The target was a DUF3221 domain-containing protein from Halalkalibacter, possibly a single domain of the full protein. Its site comprised an exposed strand, an adjoining short helix with aromatic side chains, and nearby loops. The binder was a 90-residue minibinder.

Target sequence: MVLCLSLVLLKNYDTEKLDNPTDFFNGGDFEGYAVKTEGNSILITNNISGDNMGVWLSSTEPITIELGQYVRVWYKNNQALGSSPAKAELDRFEMINENNYSNSALTYDKAIQKALKEIENNDQFQAPVIKSIIYDDVTNTWSIEVGRMQNDYSITINVDDQN

Starting binder sequence: MPEDYTVKERILMFIKENMPDIIDPDDIEDADLFKDKNGNKFLLLIFKNGKTYLVKKQGGVVALYDQDGEEISSGLITPYEAMYIIKELQ

Folding the sequences together gives this model.
Amino acid sequence: MVLCLSLVLLKNYDTEKLDNPTDFFNGGDFEGYAVKTEGNSILITNNISGDNMGVWLSSTEPITIELGQYVRVWYKNNQALGSSPAKAELDRFEMINENNYSNSALTYDKAIQKALKEIENNDQFQAPVIKSIIYDDVTNTWSIEVGRMQNDYSITINVDDQN
Amino acid sequence: MPEDYTVKERILMFIKENMPDIIDPDDIEDADLFKDKNGNKFLLLIFKNGKTYLVKKQGGVVALYDQDGEEISSGLITPYEAMYIIKELQ
Repeated sequence: MVLCLSLVLLKNYDTEKLDNPTDFFNGGDFEGYAVKTEGNSILITNNISGDNMGVWLSSTEPITIELGQYVRVWYKNNQALGSSPAKAELDRFEMINENNYSNSALTYDKAIQKALKEIENNDQFQAPVIKSIIYDDVTNTWSIEVGRMQNDYSITINVDDQN
Repeated sequence: MPEDYTVKERILMFIKENMPDIIDPDDIEDADLFKDKNGNKFLLLIFKNGKTYLVKKQGGVVALYDQDGEEISSGLITPYEAMYIIKELQ
């Protein structure tokens, strides 16, 4: 009875009913920004839960995910290695959460690409995490907060909104 | 076209179709799906033997809790791993 009361409180407090078990089990194994490539692998990271998380995805076929894109991914055989970052084989992906400001010259993914380029050789950012993306249409600049998986350290990179 | 199945019925149908050798849906008293304000998704399973489990899917990582709210397992990669652990505990 105590557990049932606690679960009822969790369910009712700031919760929204869902109705699709297929989405829960098979609606994607991970989602996040593509932040780094190494050989035939791509690193996807997120900060959805308040923790920095990531997965290295490998494939025997060319991976068409581009750096800066926000993607939902599925692992082959629903399997991954539980390292940090995790490691899995990519089965498929889809792009989600495109954020196109009507007044910006860059799309969000291109702005992130530019920010990632500034840190590509920085040993402190071996596993970058995109923590925030803000476009300022007065100054025409992007402010992109980039953290890392190992701790809460982050920097803000300013990117001019120019192709 | 109306979708007349309850969430419980949809969960039980999914289990029957996709993992009948792991969890017998006839052993389940009640089930539900929900998410919190942070986007964490939850599967609640209440079994007829009185055991209750909560499967939490959080940013690509899965954790399993028992009826007392204690963490049975964490760092799981898929909800199917949690279902296998539930099978072993039953």

All structures and outcomes were computed, and none was confirmed by experiment. Each mutant was compared with the parent sequence, meaning the best design up to that point.

The first mutant combined K57E and I77P. In binder strand 3, K57 had packed on target F24 and hydrogen-bonded to the backbones of target F24 and G28; I77, in a loop, had rested on target Y75 and A80. Predicted affinity worsened, and no reliable complex emerged. Glutamate cannot replace lysine as a donor to backbone carbonyls, although the proline may also have contributed.

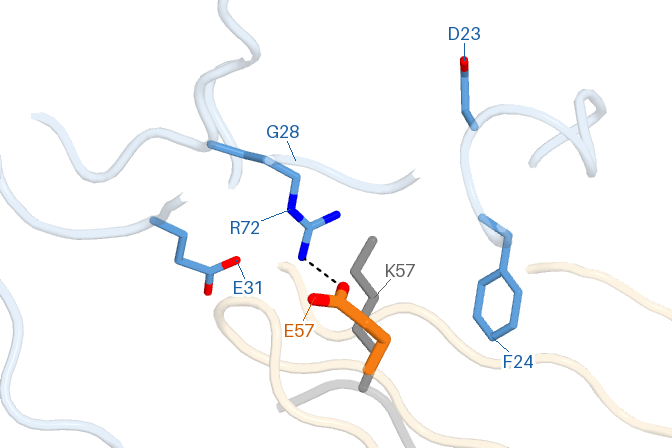
K57E near target F24 and G28, with the old side chain in gray, the new one in orange and target residues in blue. Here and below, any dashes link polar atoms that lie close in one sampled model; some don't hold up in repeat predictions, and the text doesn't count them.

F42Y and L44Q altered strand 2, where F42 had grazed target L10 and F24 and L44 had no consistent partner. The pair was probably neutral for predicted binding. Y42 brushed target F24 and Q44 brushed target L10, suggesting that both sat peripherally enough to accept polar groups.

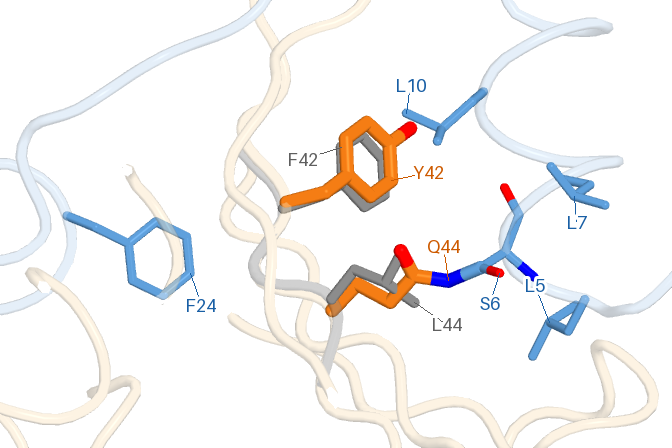
L44Q and F42Y near target S6, L10 and F24.

T78H replaced a loop threonine lying lightly against target D29 and N78. The predicted advantage went to the parent sequence. H78 packed on target N78 and hydrogen-bonded to the target F25 backbone, but binder G59 and Y80 lost their hydrogen bonds to target N46 and N26, and I77 left target A80. Accommodating the ring may have displaced these contacts.

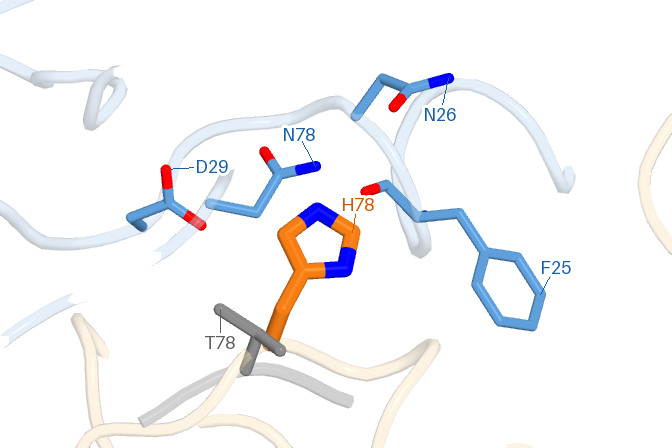
T78H near target F25, N26, D29 and N78.

F14I was paired with K35R. F14, in helix 1, had covered target P21, T22 and F25, while K35, in strand 1, had paired backbones with target E16 and packed on target E16 and L18. The changes seemed to disfavor complex formation in the model, which gave no dependable pose. Arginine preserves charge, making the lost aromatic ring the likelier, though unproven, cause.

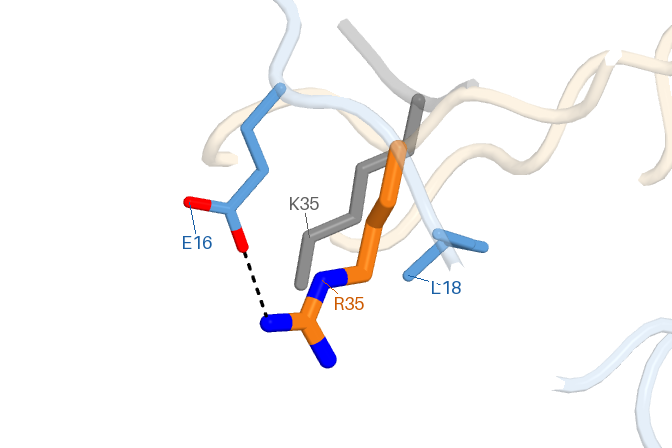
K35R beside target E16 and L18.

L54S and T78P changed a strand 3 leucine that had skimmed target L10 and the threonine near target D29 and N78. Predicted affinity was on par with the parent sequence. S54 had no steady partner, P78 grazed target N78, and binder K35 and I77 stopped packing on target E16 and A80. Neither original side chain appeared essential.

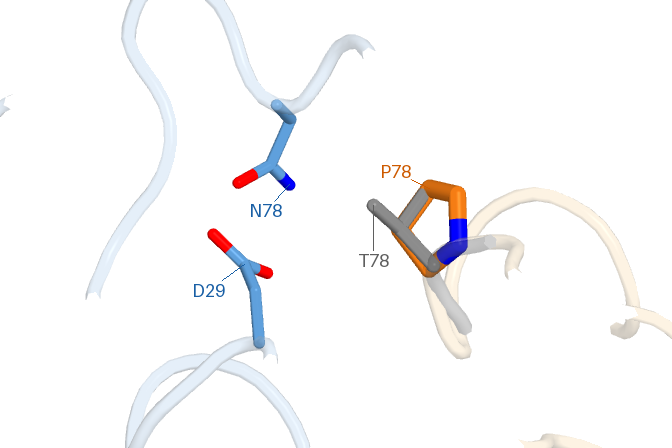
T78P near target D29 and N78.

I77L rearranged the loop side chain resting on target Y75 and A80. It was predicted to leave binding intact. L77 kept only target A80, implying that the tyrosine contact contributed little.

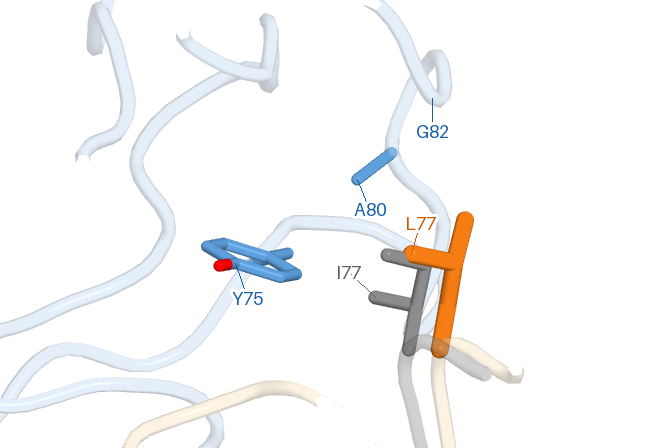
I77L near target Y75, A80 and G82.

L33V and F34V shortened neighbors in strand 1. L33 had paired backbones with target L18 and nestled among target L18, N20, P21 and F24; F34 had lain on target L10 and T15. Predicted affinity worsened sharply, with no trustworthy pose. Valine suits strands but probably lacked the reach to fill these surfaces at one or both positions.

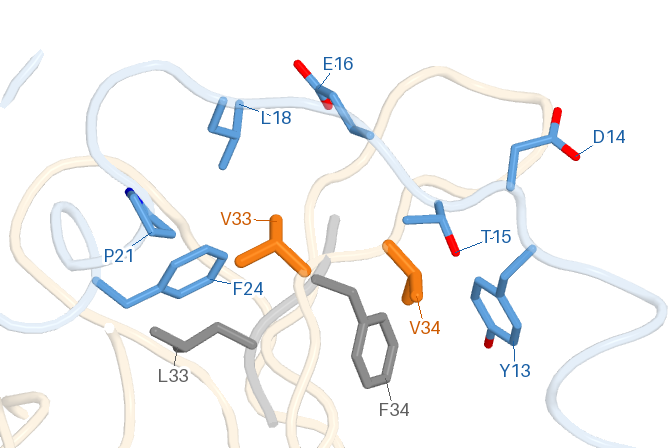
L33V and F34V near target T15, L18, P21 and F24.

I77R put a charge where isoleucine had met target Y75 and A80. The model rated it a probably neutral change. R77 made no lasting target contact, again suggesting that the isoleucine's packing was dispensable.

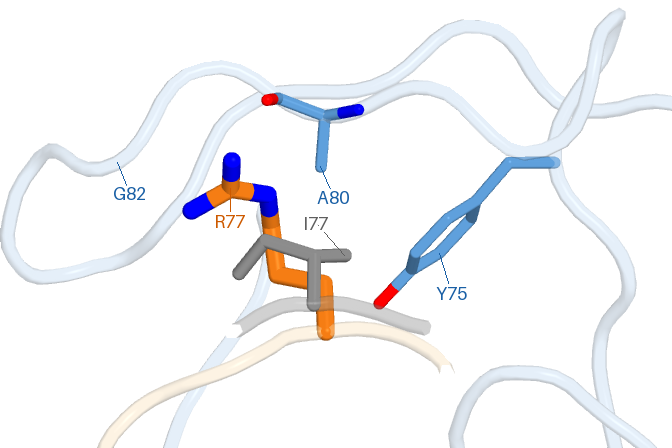
I77R near target Y75, A80 and G82.

G59P replaced the loop glycine after strand 3, whose backbone had hydrogen-bonded to target N46. The predicted advantage went to the mutant, which became the parent sequence. P59 gave up that bond and packed on target E31 and I48. The added contact surface, perhaps with a stiffer turn, apparently outweighed the loss.

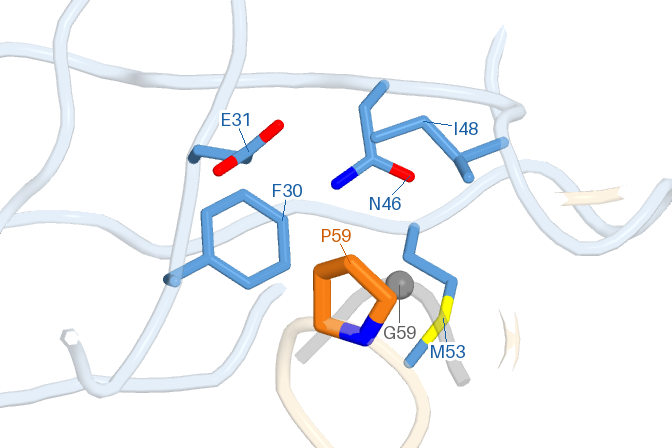
G59P near target E31, N46 and I48.

F34Y and Q58K came next. F34 now touched target T15, and Q58, in strand 3, touched target S49. Modelled complex formation seemed unaffected, and neither change was kept. Y34 spread over target L10, T15 and K17, and K58 added a salt bridge to target D51. Packing lost by binder K35 on target E16 and binder T52 on target L5 may have offset these gains.

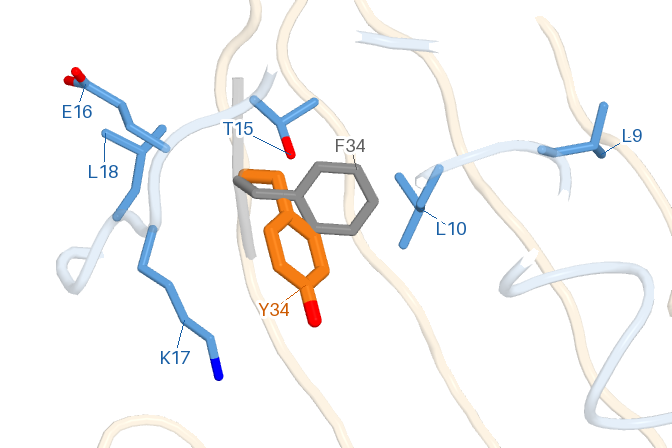
F34Y near target L10, T15 and K17.

F14L was combined with K41W. F14 had covered target P21, T22 and F25; K41, in strand 2, had packed on target L18 and F24 and formed a salt bridge with target D23. The mutant showed a large loss in predicted affinity. L14 no longer reached target T22, W41 kept the packing without the charge pair, and binder R10 lost its salt bridge to target D19. Weaker electrostatic pairing and reduced aromatic cover were both plausible causes.

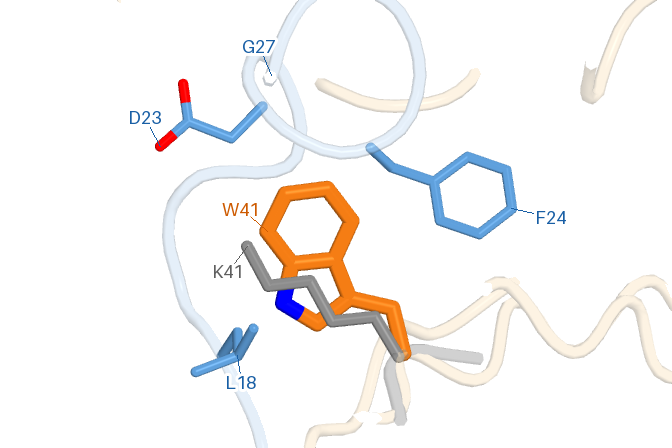
K41W near target L18, D23 and F24.

F34Y was then paired with I77F, changing the residues that lay on target T15 and on target Y75 and A80, respectively. The pair was predicted to raise binding and was carried forward. Y34 again contacted target L10, T15 and K17, F77 extended across target A80, L81, G82 and A86, and binder F42 gained target Y13. Because F34Y had brought no gain alongside Q58K, the broader reach of F77 was an attractive explanation, but neither change was tested alone.

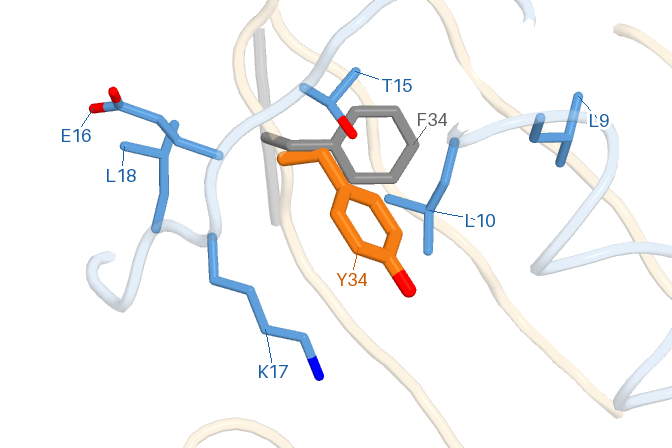
F34Y near target T15, E16 and K17.

G60V and M83F enlarged a loop glycine close to target D29, F30 and M53 and a helix 2 methionine packed on target F25. Predicted affinity fell steeply, and no credible complex formed. Valine may have strained or crowded the turn, or the rigid ring may have fitted poorly where flexible methionine had lain.

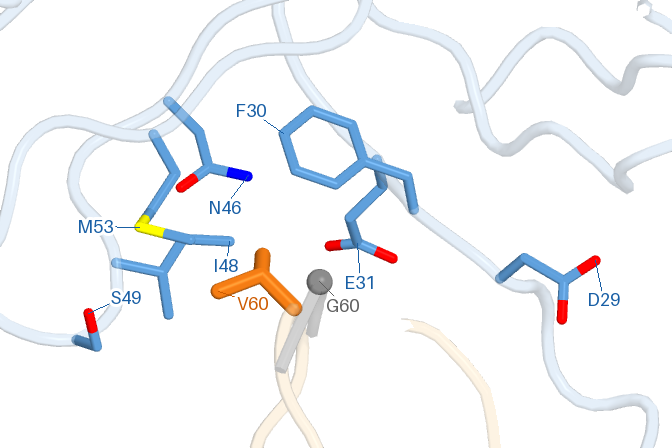
G60V near target D29, F30 and M53.

F14Y and F77Y added hydroxyls to the rings on target P21, T22 and F25 and on target A80, L81, G82 and A86, respectively. This was probably neutral for predicted binding, and the parent sequence stood. Y14 kept the same partners, consistent with the ring being what mattered. Y77 left target L81 and hydrogen-bonded to the target S83 backbone, while binder K41 traded its salt bridge with target D23 for a backbone hydrogen bond.

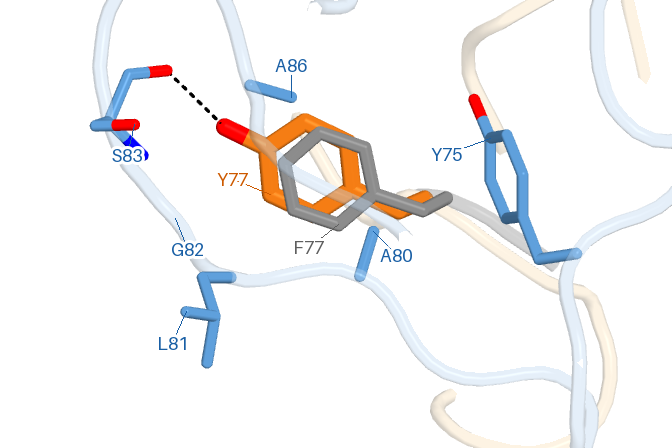
F77Y near target A80, G82, S83 and A86.

Q58K and P59G changed a glutamine that now only grazed target S49 and the proline packed on target I48. The mutant held a large predicted advantage and became the parent sequence. K58 packed on target I48 and S49 and hydrogen-bonded to the target I48 backbone, and G59 regained its bond to target N46. Binder F42 and L54 settled on target L10, while F77 left target A80, L81 and G82. Since Q58K had brought no gain beside P59 in an earlier background, glycine may have freed the lysine to approach the target, although their contributions were not separated.

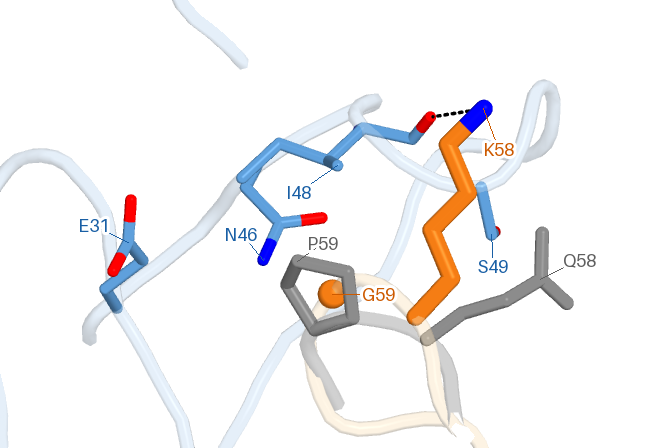
P59G and Q58K near target N46, I48 and S49.

L33S placed a small polar residue where leucine had paired backbones with target L18 and packed among target L18, N20, P21 and F24. It seemed to strongly disfavor complex formation in the model and was not kept. S33 retained the strand pairing and hydrogen-bonded to the target P21 backbone, but lost target N20 and F24; binder R10 also lost its polar links to target D19. A hydrogen bond apparently could not replace the leucine's hydrophobic bulk.

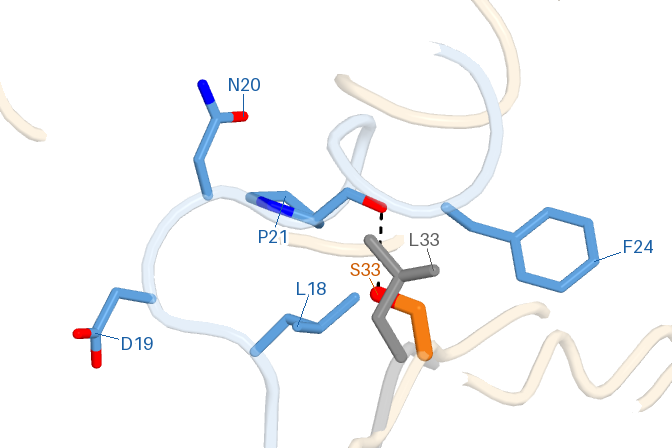
L33S near target L18, N20, P21 and F24.

The best design carried F34Y, Q58K and I77F, with G59 restored. It had a confidently modelled interface and was predicted to bind far better than the start.

Final binder sequence: MPEDYTVKERILMFIKENMPDIIDPDDIEDADLYKDKNGNKFLLLIFKNGKTYLVKKKGGVVALYDQDGEEISSGLFTPYEAMYIIKELQ

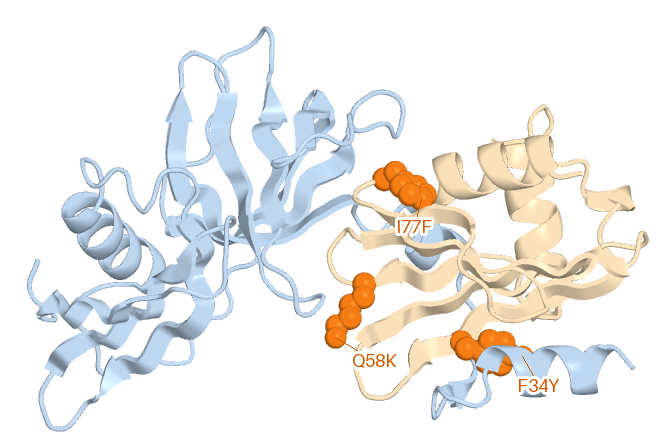
The final complex, with the target in pale blue, the binder in pale orange and side chains differing from the start as orange spheres.

Overall, the predictions favored a binder that paired strand 1 with target E16 and L18 and enclosed target P21, F24 and F25 in nonpolar side chains. L33 had the most direct support. An aromatic residue at binder position 14 and methionine at 83 also suited this patch, though that evidence came from paired changes. Around it, binder R10 and K41 matched target D19 and D23, while K57, K58 and G59 hydrogen-bonded to the target around F24, G28, I48 and N46. Y34 provided broad cover near target T15. Binder position 77 accepted varied side chains, and F77 lacked steady contacts in the final model; positions 42, 44 and 54 tolerated polar residues when tested.

The predictions argued against shrinking L33 or placing histidine at 78. Less certainly, they disfavored aliphatic residues at 14, removing the positive charge at 41 or 57, and adding bulk at 60 or 83. Proline at 59 helped in one background, but the predictions ultimately favored glycine there together with K58.